The target was a bacterial CheW-like domain-containing protein. Its binding site combined a proline-rich loop, a largely hydrophobic stretch of strand surface and part of a helix, with polar and acidic loop residues along one edge.

Target sequence: MQPPEPVVMSNAEPDIGTTLHDEAEPQLRDLLLFVAGGRTFGIFSDEVESTAEAKRPTPLPLAPAAVLGVVYVRGRMLTLLDSAALSSGEAGTWPSAVPAIISLRGDEQLALAADSFAGTTTISASDIEVSPDDEEFQTTKAVAGILRHGGEKITILDASQLFEAAVHRKERRRRRF

Starting design, a 69-residue minibinder: SPMTPAETRREAERVGGMIFDILRRFGLLGAPDEAVAEFLKENLRLNGVPVPNLTDEEVLEIVRANKAR

Predicted complex (target, then binder):
């Protein structure tokens, strides 16, 4: 008499179709880290089209201080931006051939100047500190938030706000009183 | 092999269009035509385009055509 082989009823198939799966999966995004003006910045990798090395911008006459000039990259003419100047920090000192550039996706034709790359990290929105007391966050919308890692402040840039930040940091305010 | 004058003119027109999209976005089209012409020539040189294949009048024509768009 053979014992019947156990019928492994597969565990009831998870009822995926009736479970509320609108619980957000962690929205993980890769953050590209770079150094500019002695500071570490982050830009989300999904906002980056490409990188290039050793580009000389053509200085753009009468442009705002955060604009280093224009560069040609992979068939696109891009405006090259100084992240330190954008974030209310002191403008960086740049050689005529900028060591690296980060070309951004989208129709605003923007790039970021970099002294060097500092790797990537995967983060979620909950890792981003939005501090009302941070001076840079309060003075420009170019800053999406702050990431603190090992005592280092990383300033995360908002690619969608970089053009507006480059043309003016603040509207010229009439004194309200 | 070096670009011909006709190839140079076509490249200058293409680059000029891209530069002017940027100038327009920043509100810089009020700059004098000659200043914009010098900016265009400098950009072309940095990208290896043989600027001596262009006359000054050709460069000004490109600048004025883009400003009129």
């Amino acid at each position: 008499m053979q014992p019947p082989e156990p019928v492994v009823m597969s565990n009831a198939e998870p009822d995926i179709g009736t479970t509320l799966h609108d619980e957000a999966e962690p929205q993980l995004r890769d953050l590209l880290l770079f150094v500019a003006g002695g500071r570490t910045f982050g830009i989300f990798s999904d906002e980056v089209e490409s990188t290039a090395e050793a580009k000389r911008p053509t200085p753009l006459p009468l442009a705002p201080a955060a604009v280093l000039g224009v560069v040609y990259v992979r068939g696109r003419m891009l405006t090259l931006l100084d992240s330190a100047a954008l974030s209310s920090g002191e403008a960086g000192t740049w050689p005529s051939a900028v060591p690296a550039i980060i070309s951004l996706r989208g129709d605003e034709q923007l790039a970021l100047a970099a002294d060097s790359f500092a790797g990537t990290t995967t983060i979620s929105a909950s890792d981003i500190e939005v501090s009302p007391d941070d001076e840079e966050f309060q003075t420009t919308k170019a800053v999406a938030g702050i990431l603190r890692h090992g005592g280092e402040k990383i300033t995360i840039l908002d690619a969608s706000q970089l053009f507006e930040a480059a043309v003016h940091r603040k509207e010229r305010r009439r004194r309200r009183f | 092999s070096p670009m011909t004058p006709a190839e140079t003119r076509r490249e200058a027109e293409r680059v000029g269009g891209m530069i002017f999209d940027i100038l327009r976005r920043f509100g810089l089209l009020g700059a004098p035509d000659e200043a914009v012409a010098e900016f265009l020539k400098e950009n072309l040189r940095l990208n290896g385009v043989p600027v001596p294949n262009l006359t000054d009048e050709e460069v000004l024509e490109i600048v004025r055509a883009n400003k009129a768009r």

All structures and binding outcomes described here were computed, and none was measured in an experiment.

In the starting model, binder helix 1 lay across the target's strand residues Val70, Tyr72 and Met77 and reached its helical residues Phe163 and Val167. Binder helix 2 followed the target loop from Arg56 to Pro61. Each trial was compared with the baseline, meaning the best design up to that point.

Trial 1 changed Ile22 to His in helix 1, giving a variant that, if tested, should come out about level with the baseline. Isoleucine had packed against target Val70 and Met77. Histidine kept Met77, met target Gln109 and hydrogen-bonded to target Thr79. Elsewhere, binder Arg14 lost its hydrogen bond to target Tyr72, while binder Asn43 switched its bond from target Thr58 to Tyr72. Gains and losses may have cancelled, and Ile22 stayed.

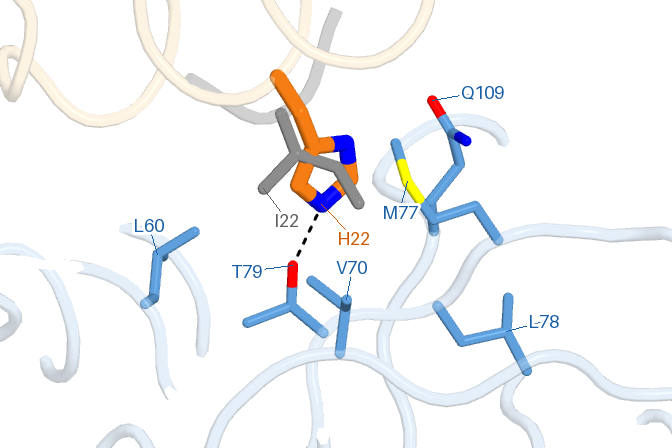
Ile22 to His, with the old side chain in gray, the new one in orange and target residues, including Val70, Met77, Thr79 and Gln109, in blue. Only one of the repeated predictions is pictured each time, with dashes for its possible hydrogen bonds; a bond that most other predictions lack is treated as absent in the text.

Trial 2 combined Phe26 to Thr in helix 1 with Phe39 to Trp in helix 2: a far worse predicted binder. Phe26 had contacted a patch including target Val67, Phe163 and Val167, and Phe39 had covered target Thr58 through Pro61 and Val70. The variant could not be placed reliably on the target, so its contacts were unknown and neither substitution could be blamed alone. Both were dropped.

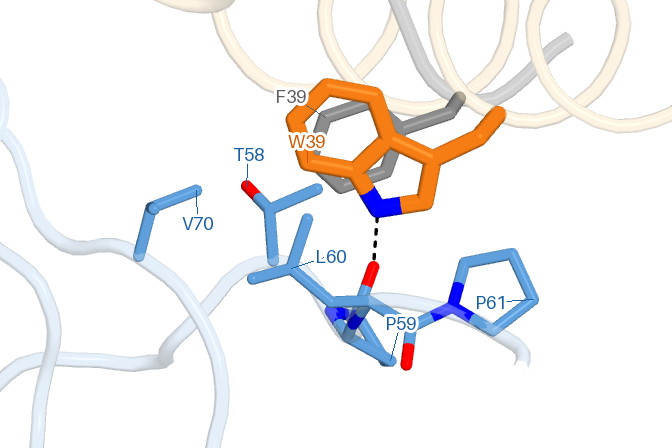
Phe39 to Trp, with target Thr58, Pro59, Leu60, Pro61 and Val70.

In trial 3, with Val36 changed to Tyr in helix 2, predicted binding rose sharply. Valine had made no consistent contact, whereas tyrosine reached target Pro61. Aromatic rings pack well against proline, which probably explained the gain. Binder Leu28 also picked up target Pro64, and binder Leu46 lost target Thr58. Tyr36 was carried forward in the new baseline.

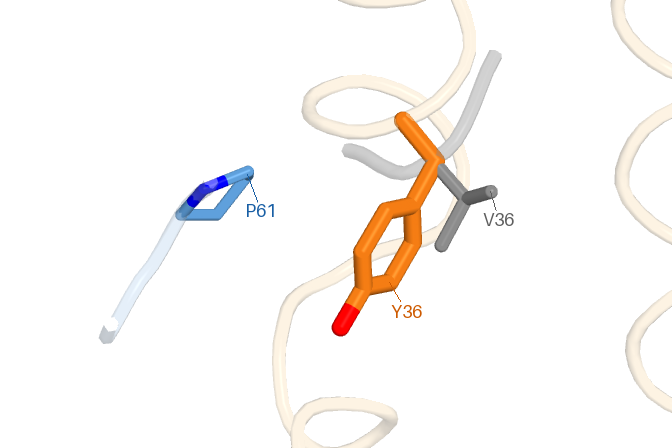
Val36 to Tyr, with target Pro61.

The trial 4 variant, with Ile22 to Val and, in helix 2, Asn47 to Arg, was predicted to bind far more weakly than the baseline. The shorter valine kept target Met77 but lost Val70. Arginine lay against target Tyr72 as asparagine had, but binder Arg14 lost its hydrogen bond to that tyrosine. Thinner packing or interference between the arginines could have been responsible, and neither substitution was kept.

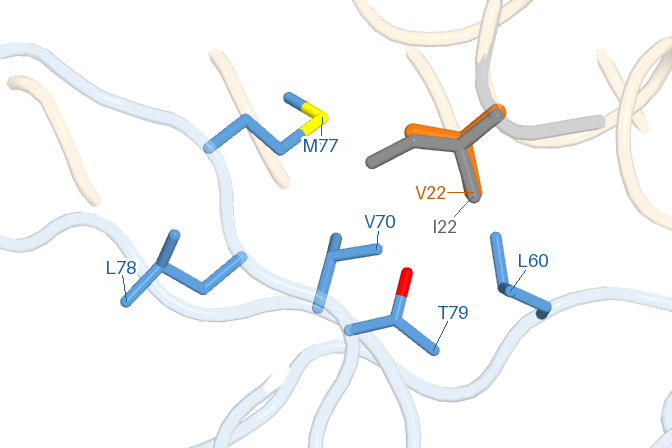
Ile22 to Val, with target Leu60, Val70, Met77, Leu78 and Thr79.

Trial 5 changed Arg25 to Phe in helix 1, and in a test this variant would be expected to trail the baseline. Arginine had hydrogen-bonded to the target's Glu108 backbone and to Gln109 while resting against Phe163. Phenylalanine contacted target Glu108 and Phe163 but could not supply those bonds, suggesting that this polar edge preferred a hydrogen-bond donor. Arg25 stayed.

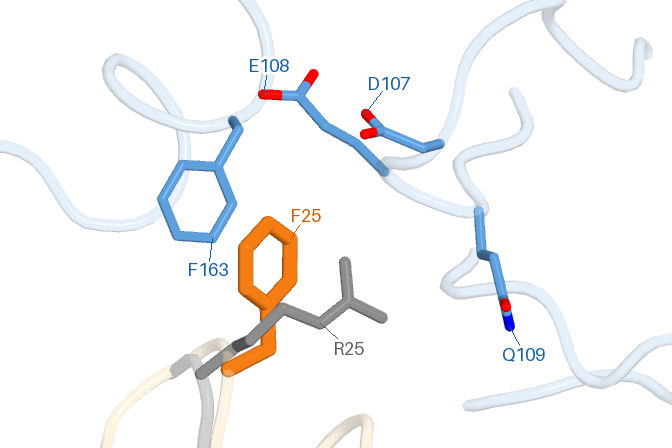
Arg25 to Phe, with target Asp107, Glu108, Gln109 and Phe163.

Trial 6 paired Phe26 to Ala with Phe39 to Ile: a better predicted binder. Alanine retained only target Val167, while isoleucine kept target Thr58, Leu60 and Pro61 but gave up Pro59 and Val70. Elsewhere, binder Ile22 gained target Leu78, binder Ala31 gained target Pro61, and binder Arg25 lost target Phe163. Less bulk may have let the binder settle more closely, although this trial could not apportion the credit. Both substitutions joined Tyr36 in the baseline.

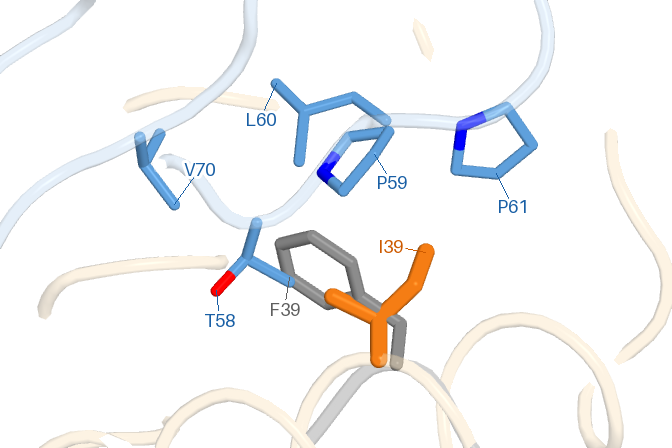
Phe39 to Ile, with target Thr58, Pro59, Leu60, Pro61 and Val70.

In trial 7, given Asn43 to Leu and Leu46 to Trp in helix 2, predicted binding dropped. Leucine at position 43 packed against target Thr58 and Val70 but lacked asparagine's hydrogen bond to Thr58 and its contact with Met77. Tryptophan met target Arg56, as Leu46 had. The missing bond was a plausible cause, though the effects were not separated, and the pair was rejected.

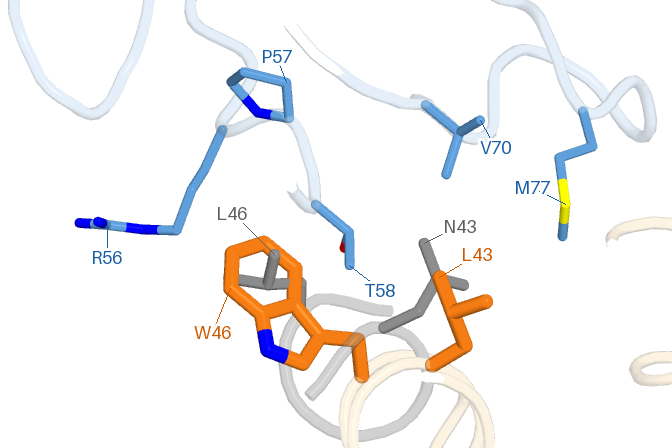
Asn43 to Leu and Leu46 to Trp, with target Arg56, Pro57, Thr58, Val70 and Met77.

The Ala65 to Lys variant of trial 8 was modelled as roughly equivalent to the baseline. This position lay in helix 3, where neither side chain made lasting contact with the target, so the added charge presumably had little to act on. Ala65 was retained.

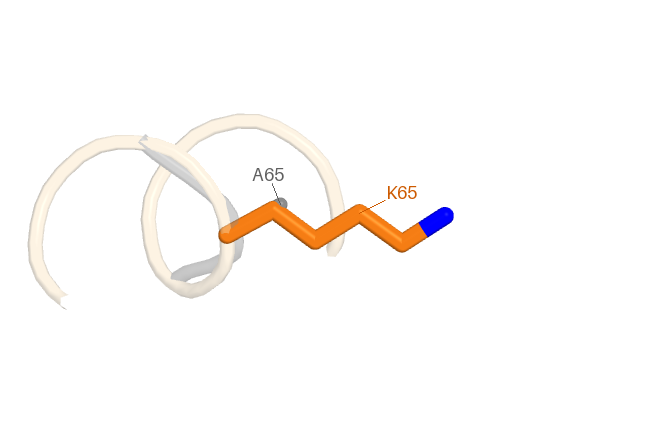
Ala65 to Lys, with no target residue near enough to be drawn.

Trial 9 changed Ala35 to Glu in helix 2, and if tested this variant should roughly match the baseline. Both side chains only grazed target Pro61, although binder Leu28 gained target Leu60. The position appeared peripheral enough to accept a charge without benefit, and the baseline was unchanged.

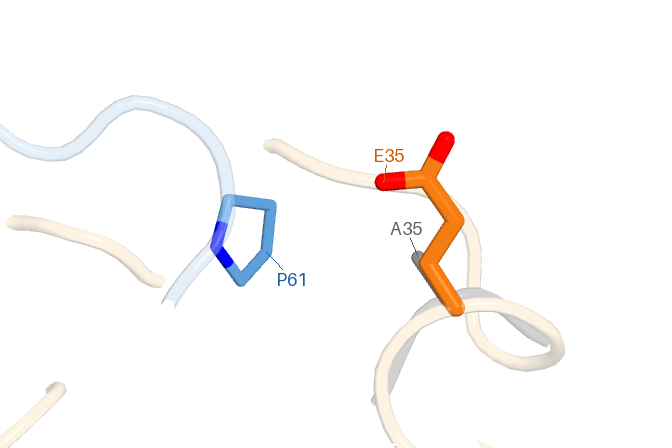
Ala35 to Glu, with target Pro61.

Trial 10 combined Ile22 to Arg with Gly30 to Arg in the loop after helix 1: a worse predicted binder. Arg22 hydrogen-bonded to the target's Met77 backbone and to Gln109, but lost isoleucine's packing against Val70 and Leu78. Arg30, like glycine, only brushed the target loop. The binder shifted, separating its Arg14 from target Tyr72 and its Met18 from target Tyr72 and Met77. A long, charged residue on this hydrophobic surface may have displaced helix 1, but Arg30 could also have contributed. Neither was kept.

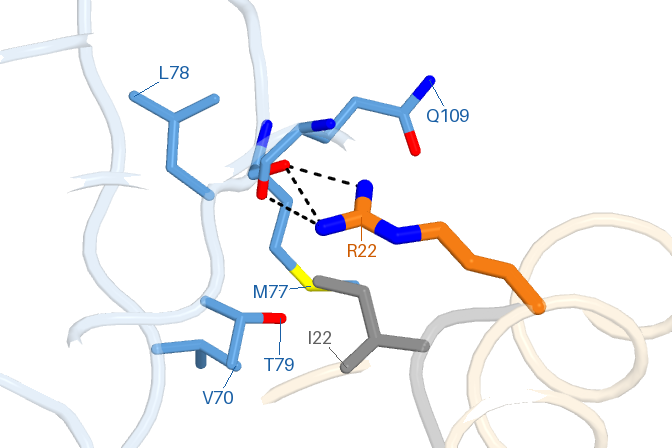
Ile22 to Arg, with target Val70, Met77, Leu78, Thr79 and Gln109.

In trial 11, with Leu23 changed to Asp in helix 1, computed binding fell steeply. Leucine had packed against target Leu60, whereas aspartate scarcely reached Leu60 or Pro61. Binder Ile19, Ile22 and Arg25 also lost contacts with target Met77, Leu78 and Gln109, respectively. Shielding a carboxylate from water beside nonpolar residues is costly and probably unsettled the helix's fit. Leu23 stayed.

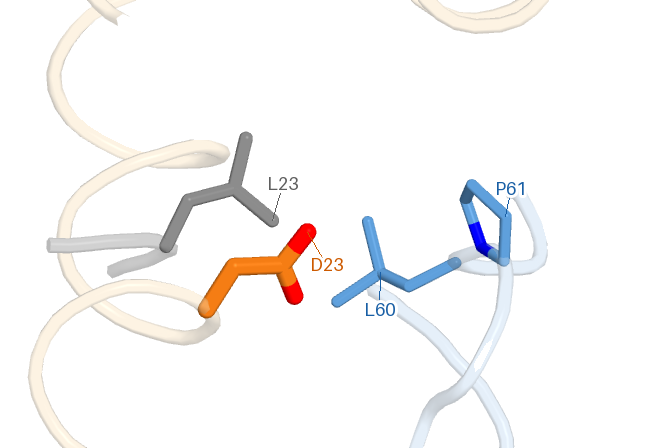
Leu23 to Asp, with target Leu60 and Pro61.

The Ala26 to Phe variant of trial 12 was predicted to bind about as well as the baseline. Where alanine had met only target Val167, the restored ring also reached Val67, Thr79, Leu110 and Phe163, and binder Arg25 gained a salt bridge with target Asp107. These richer contacts did not explain the flat result. Because position 26 made little difference here, Ile39 was the likelier source of the gain in trial 6. Ala26 remained.

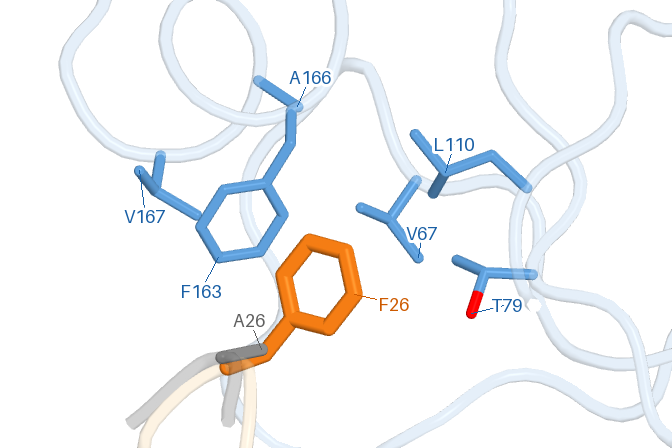
Ala26 to Phe, with target Val67, Thr79, Leu110, Phe163 and Val167.

Trial 13 changed Asn43 to Met, giving a variant that, if tested, should come out behind the baseline. Methionine preserved packing against target Thr58 and Met77 and added Val70, but the hydrogen bond to Thr58 disappeared, and binder Leu46 lost target Arg56. Together with trial 7, this suggested that extra hydrophobic contact could not replace asparagine's polar interaction. Asn43 was retained.

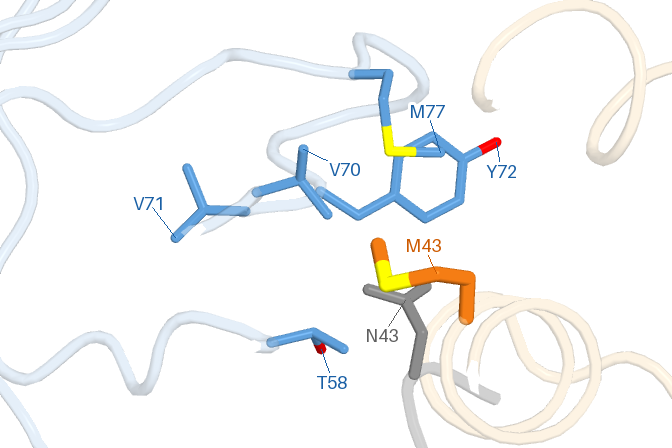
Asn43 to Met, with target Thr58, Val70, Tyr72 and Met77.

Trial 14 paired Ala26 to Leu with Leu28 to Thr in the adjoining loop: essentially no change in predicted binding. Leu26 contacted target Val67 and Phe163 in place of Val167, while Thr28 kept target Leu62 but lost Ala63. The substitutions may have been individually neutral or may have offset each other, and neither was adopted.

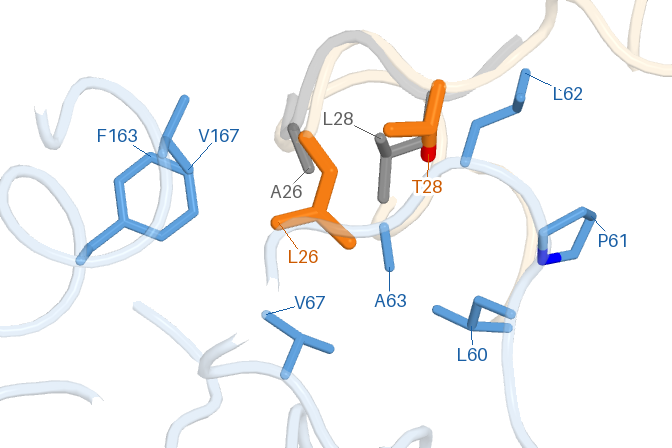
Ala26 to Leu and Leu28 to Thr, with target Leu62, Ala63, Val67, Phe163 and Val167.

In trial 15, given Leu23 to Ile, modelled binding stayed about level. Isoleucine packed against target Leu60 as leucine had, and binder Leu28 also reached that residue. Set beside the aspartate result, this implied that hydrophobic character mattered more here than exact branching. Leu23 was kept.

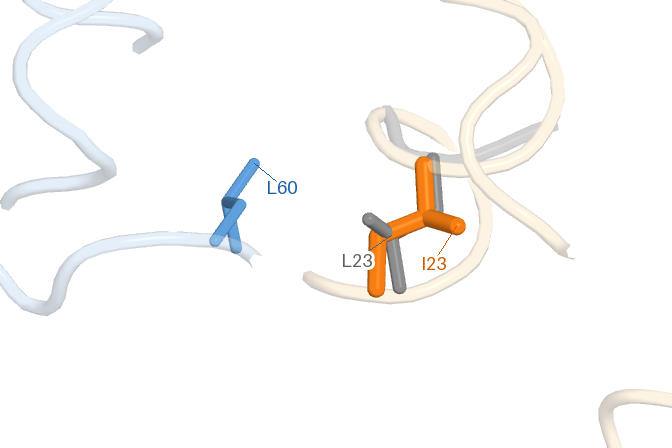
Leu23 to Ile, with target Leu60.

The best design overall was the trial 6 variant, which carried Phe26 to Ala, Val36 to Tyr and Phe39 to Ile. It was predicted to bind far better than the starting design, and its interface was modelled with confidence.

Final sequence: SPMTPAETRREAERVGGMIFDILRRAGLLGAPDEAYAEILKENLRLNGVPVPNLTDEEVLEIVRANKAR

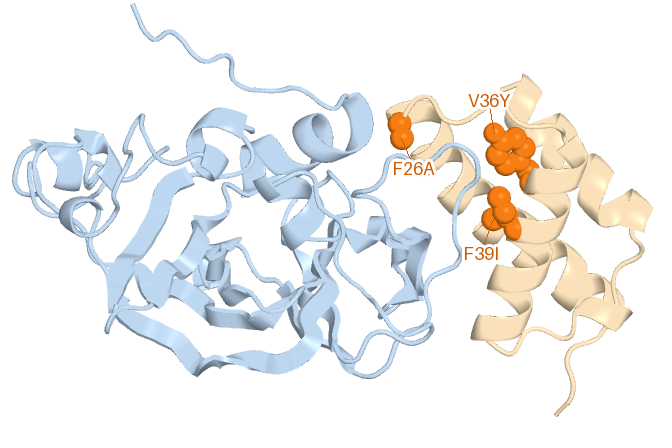
The final complex, with the target in pale blue, the binder in pale orange and the side chains that differ from the start as orange spheres.

Overall, the predictions favored a hydrophobic center flanked by hydrogen bonds. On helix 1, this meant Met18, Ile19 and Ile22 over target Met77, and leucine or isoleucine at position 23 against target Leu60. On helix 2, it meant tyrosine at position 36 against target Pro61 and, by inference, a compact aliphatic residue at position 39. The favored polar contacts joined binder Asn43 to target Thr58 and binder Arg25 to the target loop from Asp107 to Gln109. Binder Arg14 also bonded to target Tyr72, although it was never substituted. Binder position 26 accepted small or large nonpolar side chains, and positions 35 and 65 tolerated charge.

The predictions disfavored aspartate at binder position 23 and nonpolar replacements for Arg25 or Asn43. Valine or arginine at position 22 and tryptophan at position 39 also warranted caution, although each appeared only alongside another substitution.